User: How does a binder grip a helical surface where exposed leucine and phenylalanine sit among charged and polar side chains? The target is a DUF4286 family protein from unclassified Flavobacteriales, and the design is a 93-residue minibinder.

Target sequence: MIIYNITANVDLEIVEDWLLWMKEKHIPKVLETKLFVSATINRIISNSDSGSTYAIAYKSKSLADLQKYETLFATDLRNEYNLKYSNSAPTFRTIMEIEKEF

Starting binder: SNETAEEAVRRLLKYLDPKITKRAAEVKGLNGGYSPDEQAVVNHWEAAKTTAKNLIASDTPEDKELLKRLARILEGYAKAEKPFEYIMKLLKQ

In silico complex, binder last:
């Protein structure tokens, strides 16, 4: 199992609109590719007041499914995100393999 | 066209791979390594070749449709005069 994690630092002024769009539009589109079995959107609890940080963790069955996503879909979906939010909610990506689920 | 998605993907990889890998080697030599944007192209291209191999080997209807999608993506790369730089621009978005 692979975790494809997207961390976003979201300007406080737009967090409510960003959350609505992520939950209702963007995350469902990513899941519609059928290359992820699940997703969570998580607020990172911190002492910072400069913005709000979220982690979207997409779970993939395999590295091969994630590579299909990155080859076939990720450019279009990243472009959709960046047209709206590249400046106000910049992201970075972390790819992790689940070593064990307890 | 009479060309299958598999035939198109194989043809496009044969055309694109030397262009992309030669350019990757040139940019690495200029700076003693890849910038983050250049590294992203290299990683993307390796993933694309692996994805092509896996889709070609697959019998599922879903992967046959994904193979058609890959062919269209590779056609777009092949239309670019400089495929490496074109991919870099796409990934930077």
């Amino acid at each position: 199992m692979i975790i494809y994690n997207i961390t976003a630092n979201v300007d406080l002024e737009i967090v409510e609109d960003w959350l609505l769009w992520m939950k209702e539009k963007h995350i469902p589109k990513v899941l519609e590719t059928k290359l992820f079995v699940s997703a969570t959107i998580n607020r990172i609890i911190s002492n910072s007041d400069s913005g709000s940080t979220y982690a979207i963790a997409y779970k993939s069955k395999s590295l091969a499914d994630l590579q299909k996503y990155e080859t076939l879909f990720a450019t279009d979906l990243r472009n959709e995100y960046n047209l709206k939010y590249s400046n106000s909610a910049p992201t970075f990506r972390t790819i992790m393999e689940i070593e064990k689920e307890f | 066209s009479n060309e299958t998605a598999e035939e198109a993907v194989r043809r496009l990889l044969k055309y694109l791979d030397p262009k992309i890998t030669k350019r990757a080697a040139e940019v690495k030599g200029l700076n003693g390594g890849y910038s983050p944007d250049e590294q992203a192209v290299v990683n993307h291209w390796e993933a694309a070749k692996t994805t092509a191999k896996n889709l070609i080997a697959s019998d599922t209807p879903e992967d046959k449709e994904l193979l058609k999608r890959l062919a269209r993506i590779l056609e777009g790369y092949a239309k670019a005069e400089k495929p490496f730089e074109y991919i870099m621009k796409l990934l930077k978005q």

Expert: In general, it has to cover the greasy groups without leaving nearby charges stranded from water or a partner. The structures and binding effects described here are all computed, with no experimental test behind them.

User: What happens with binder Ala48 to Ile, in helix 2?

Expert: This variant outperforms the start in silico and becomes the template, the design on which further substitutions are made. Both residues only graze target Thr71, and binder Thr51 stops packing against that threonine, so the contacts do not explain the gain.

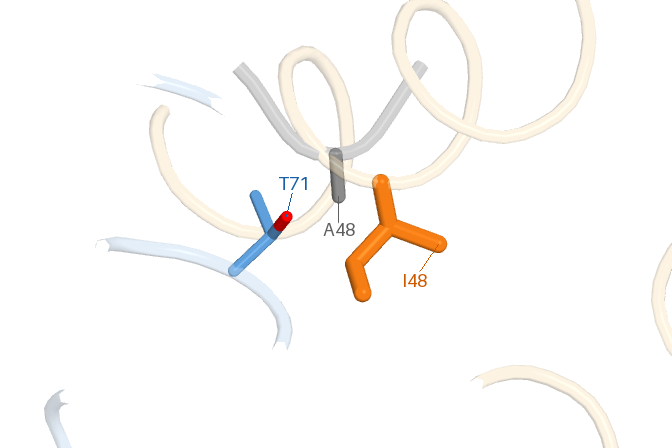
Ala48 to Ile beside target Thr71, with the old side chain gray, the new one orange and target residues blue. In every panel, a dashed line is a polar contact in that particular model; only those that persist from model to model count as bonds in the text.

User: And Ile48 to Ala together with Leu66 to Gln, in helix 3?

Expert: The pair is predicted to bind much more weakly. Leu66 lies against target Leu72 and Phe73, whereas glutamine keeps only Leu72. A polar amide probably covers this greasy patch poorly, though undoing Ile48 may share the blame.

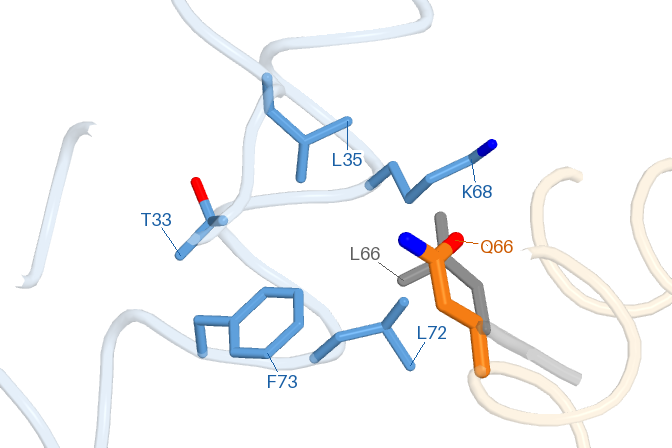
Leu66 to Gln near target Lys68, Leu72 and Phe73.

User: What about Leu66 to Asp alone?

Expert: It underperforms the template in silico by a wide margin. Aspartate forms a salt bridge with target Lys68 and still touches Leu72, but it too loses Phe73. The new charge pair apparently cannot replace hydrophobic cover.

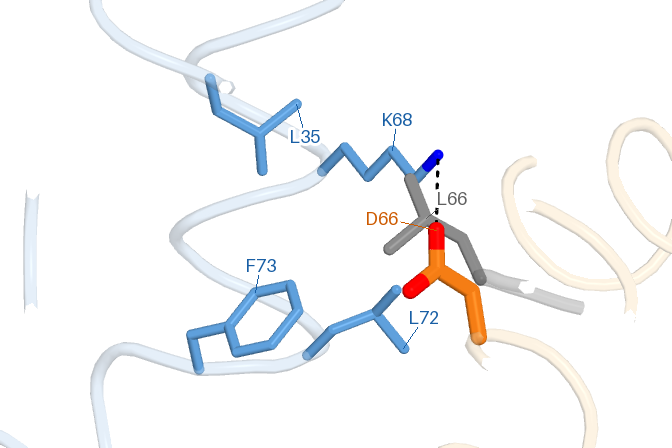
Leu66 to Asp with target Lys68, Leu72 and Phe73.

User: How does Ala47 to Tyr, in helix 2, fare?

Expert: Predicted binding is much weaker. Either residue rests on target Gln67, but with tyrosine the hydrogen bond from binder Thr51 to target Thr71 disappears. The bulky ring may shift how the helix sits.

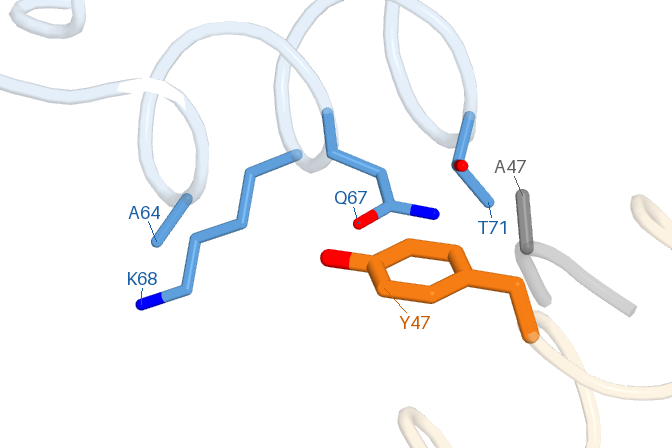
Ala47 to Tyr near target Gln67, Lys68 and Thr71.

User: What does Arg69 to Tyr do in helix 3?

Expert: It underperforms heavily in silico. Arginine packs against target Leu72 and Phe73, hydrogen-bonds to the Leu72 backbone and forms a salt bridge with Asp76. Tyrosine retains only the Phe73 contact, suggesting that a neutral ring cannot match a flexible stalk with a charged tip.

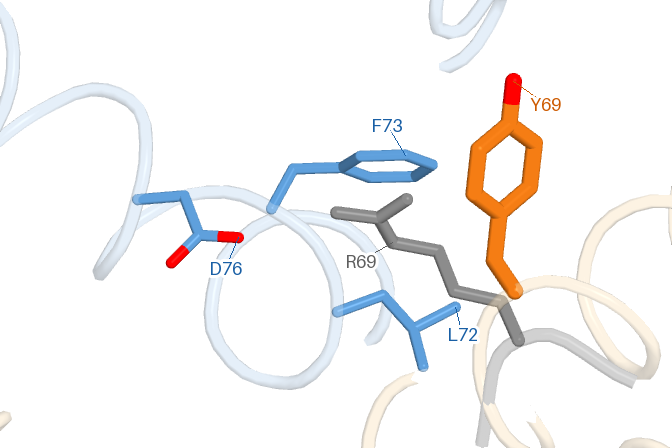
Arg69 to Tyr with target Leu72, Phe73 and Asp76.

User: And Asp63 to Glu, in the same helix?

Expert: The variant is predicted to bind more weakly. Both acids form a salt bridge with target Lys68, so the contacts leave this unexplained. The longer side chain may cost more to hold in place.

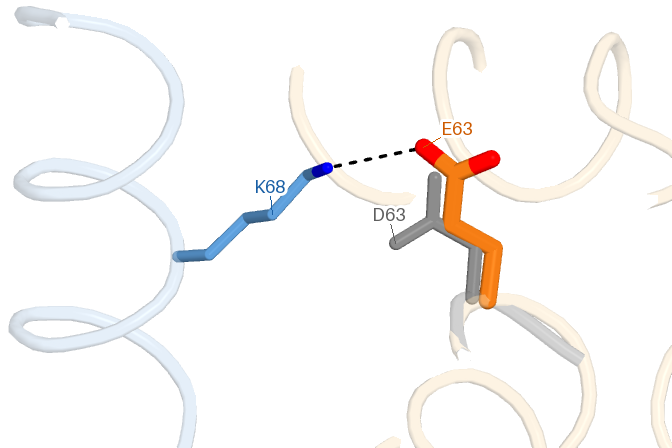
Asp63 to Glu beside target Lys68.

User: What about Asp63 to Asn?

Expert: This also underperforms in silico. Asparagine is similar in size but neutral, and the salt bridge to target Lys68 dwindles to a glancing contact. Taken with glutamate, this suggests that both charge and length matter.

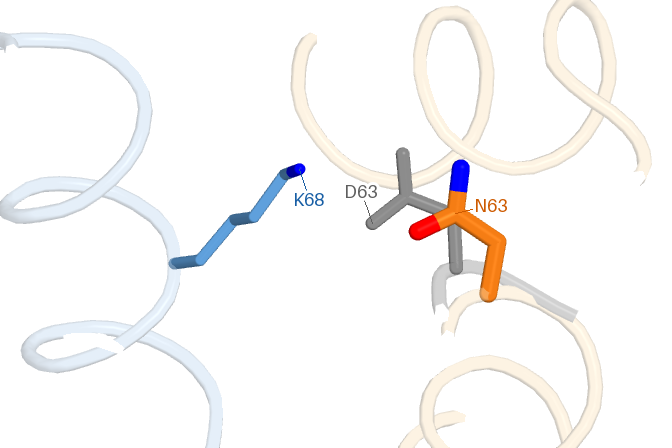
Asp63 to Asn beside target Lys68.

User: Suppose Arg69 to Leu comes with Leu90 to Ile, in helix 4?

Expert: Weaker binding is predicted. Leu69 preserves the packing against target Leu72 and Phe73 but gives up the backbone hydrogen bond and the Asp76 salt bridge. Binder position 90 only skims the target either way, so those polar losses are the likelier cause, although neither substitution is isolated.

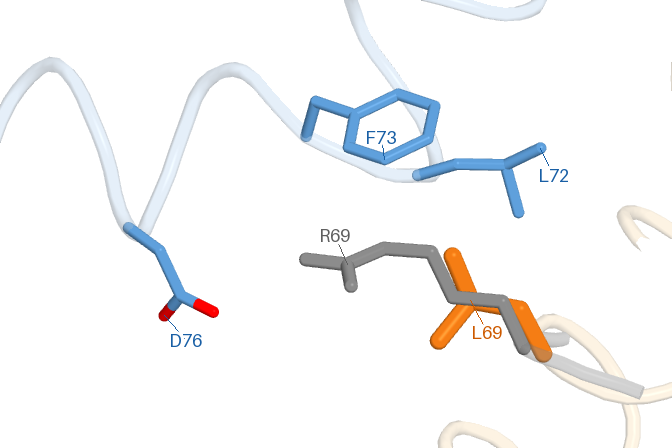
Arg69 to Leu with target Leu72, Phe73 and Asp76.

User: What of Leu55 to Lys, in helix 2, with Leu90 to Ala?

Expert: This variant greatly underperforms in silico, and the binder cannot be placed reliably on the target. In the template, Leu55 leans on target Lys68 and Leu90 brushes Thr75. Repulsion between the lysines is plausible, but there are no trustworthy new contacts to separate the two substitutions.

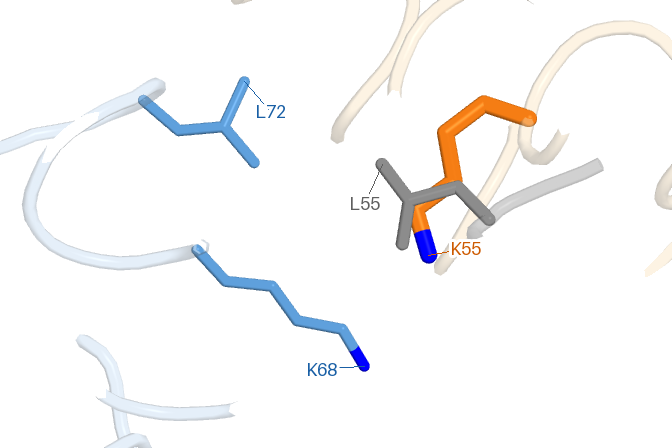
Leu55 to Lys with target Lys68 and Leu72.

User: How about His44 to Phe, in helix 2, with Lys82 to Asp, in a loop?

Expert: The pair is predicted to bind more tightly, and both join Ile48 in the template. Histidine hardly reaches target Thr71, while phenylalanine packs against it, perhaps favoring its methyl group. Binder position 82 has no stable target contact before or after, but an effect through charge or folding remains possible, so the credit stays with the pair.

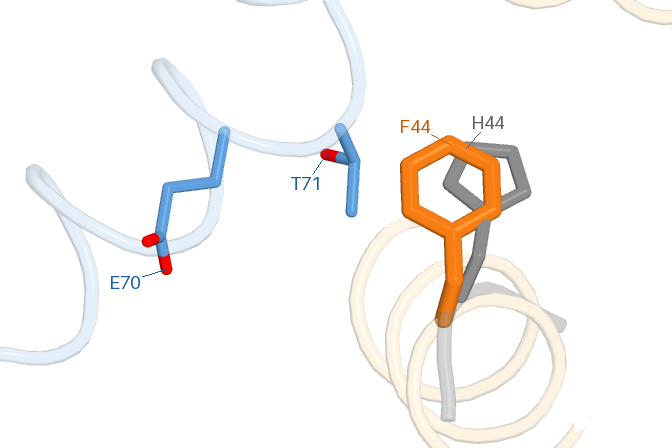
His44 to Phe near target Glu70 and Thr71.

User: What follows from Ile48 to Ala with Thr51 to Ile, both in helix 2?

Expert: Predicted binding is essentially unchanged, and the template stays. Ile48, which now packs against target Thr71, gives way to an alanine that scarcely reaches it. Position 51 trades hydrogen bonds to target Gln67 and Thr71, and contact with Leu72, for packing against Gln67, Lys68 and Thr71. Contacts at the binder's C-terminus also rearrange, so gains and losses may cancel.

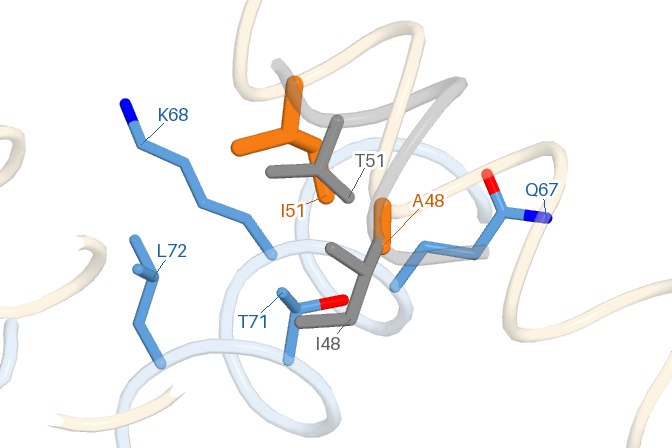
Thr51 to Ile and Ile48 to Ala with target Gln67, Lys68, Thr71 and Leu72.

User: And Arg69 to Ser with Leu70 to Met, in helix 3?

Expert: Together they underperform the template in silico. Serine loses arginine's hydrogen bond and salt bridge and only brushes target Leu72 and Phe73, while methionine keeps position 70 against Leu72. Losing arginine probably hurts again, though methionine may contribute.

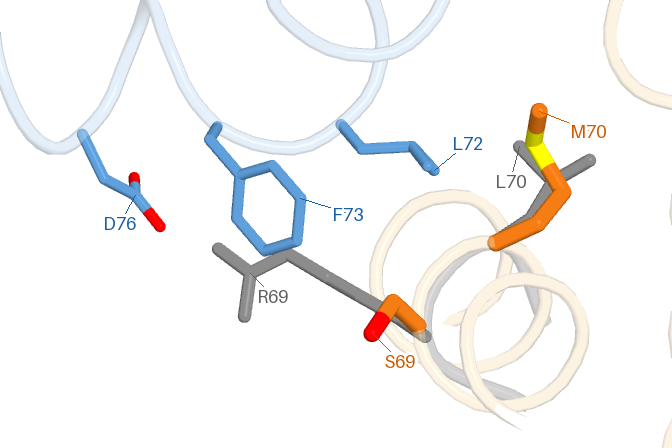
Arg69 to Ser and Leu70 to Met with target Leu72, Phe73 and Asp76.

User: What if Leu70 to Met accompanies Leu66 to Ala instead?

Expert: That variant is predicted to bind more weakly. Methionine again meets target Leu72, but alanine hardly reaches that residue and loses Phe73. This fits a need for hydrophobic bulk at binder position 66, without ruling out a cost from methionine.

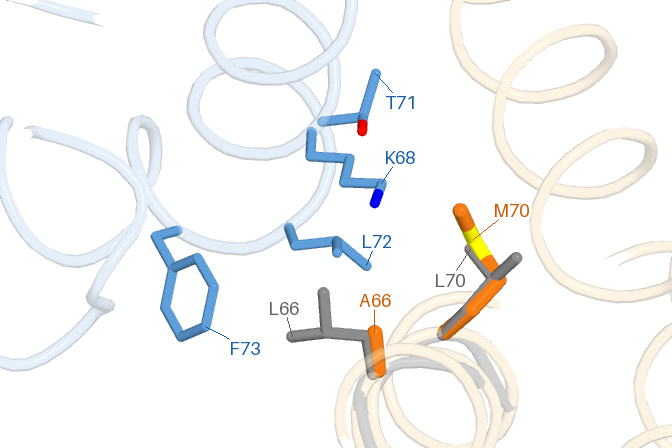
Leu66 to Ala and Leu70 to Met near target Leu72 and Phe73.

User: How does Leu70 to Val do by itself?

Expert: It underperforms in silico. Valine still touches target Leu72, so no lost contact accounts for the result. Its shorter, beta-branched side chain may fit less snugly or suit the helix less well.

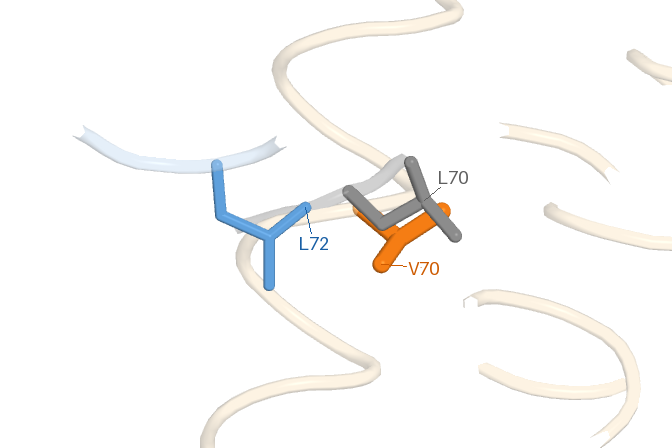
Leu70 to Val beside target Leu72.

User: What about Ala47 to Pro?

Expert: The prediction is for weaker binding. Proline stays against target Gln67, but binder Phe44 no longer packs against Thr71, and binder Gln93 loses a backbone hydrogen bond with target Arg78. Proline lacks the amide hydrogen a helix uses, so it may distort helix 2.

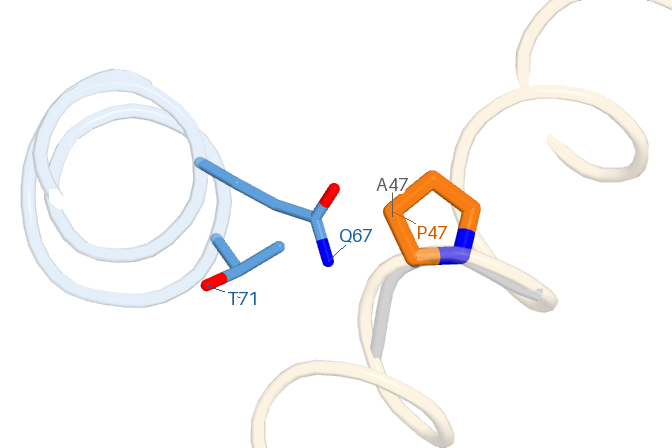
Ala47 to Pro near target Gln67 and Thr71.

User: And Leu91 to Gln, in helix 4?

Expert: It comes out about level in silico and is not carried forward. Leucine skims target Thr75 and Arg78, whereas glutamine hydrogen-bonds to Thr75. Meanwhile binder Gln93 loses its backbone hydrogen bond with Arg78, possibly offsetting the new one.

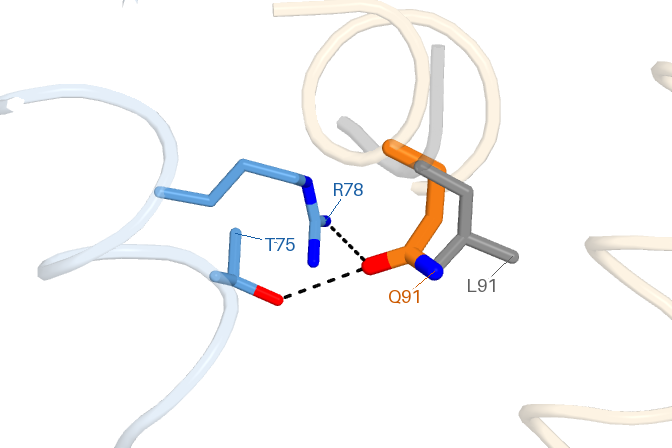
Leu91 to Gln with target Thr75 and Arg78.

User: Which design is best overall?

Expert: The template carrying His44 to Phe, Ala48 to Ile and Lys82 to Asp. It is predicted to bind much more tightly than the start, with a confidently modeled interface.

Final binder: SNETAEEAVRRLLKYLDPKITKRAAEVKGLNGGYSPDEQAVVNFWEAIKTTAKNLIASDTPEDKELLKRLARILEGYAKAEDPFEYIMKLLKQ

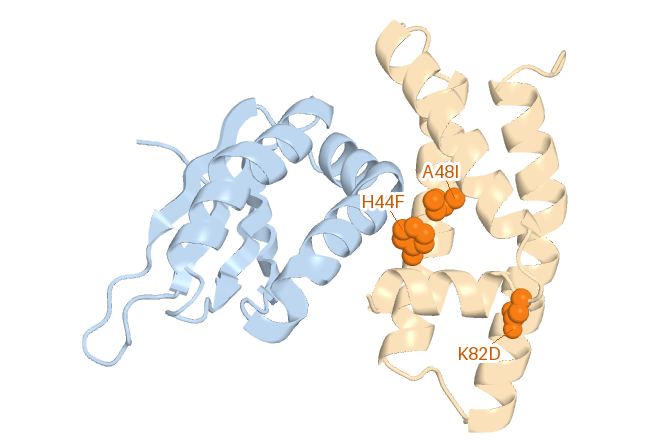
The final complex, with the target pale blue, the binder pale orange and the substituted Phe44, Ile48 and Asp82 side chains as orange spheres.

User: So what does this target want from a binder?

Expert: The predictions favor hydrophobic cover over target Leu72 and Phe73, flanked by matched charges. In binder helix 3, Leu66 covers both residues, while Leu70 and the unvaried Ile73 meet Leu72. Arg69 adds packing, a backbone hydrogen bond and a salt bridge to target Asp76, and the short acid Asp63 pairs with target Lys68.

Along helix 2, they favor Phe44 and Ile48 against target Thr71, though Phe44 is only assessed alongside Asp82, and a small alanine at 47 against Gln67. Position 51 accepts a hydrogen-bonding threonine or, with Ala48, isoleucine.

They argue against polar residues at 66, replacing Arg69, lengthening or neutralizing Asp63, valine at 70, and tyrosine or proline at 47. Alanine at 66 and lysine at 55 also look unfavorable, on the weaker evidence of paired substitutions.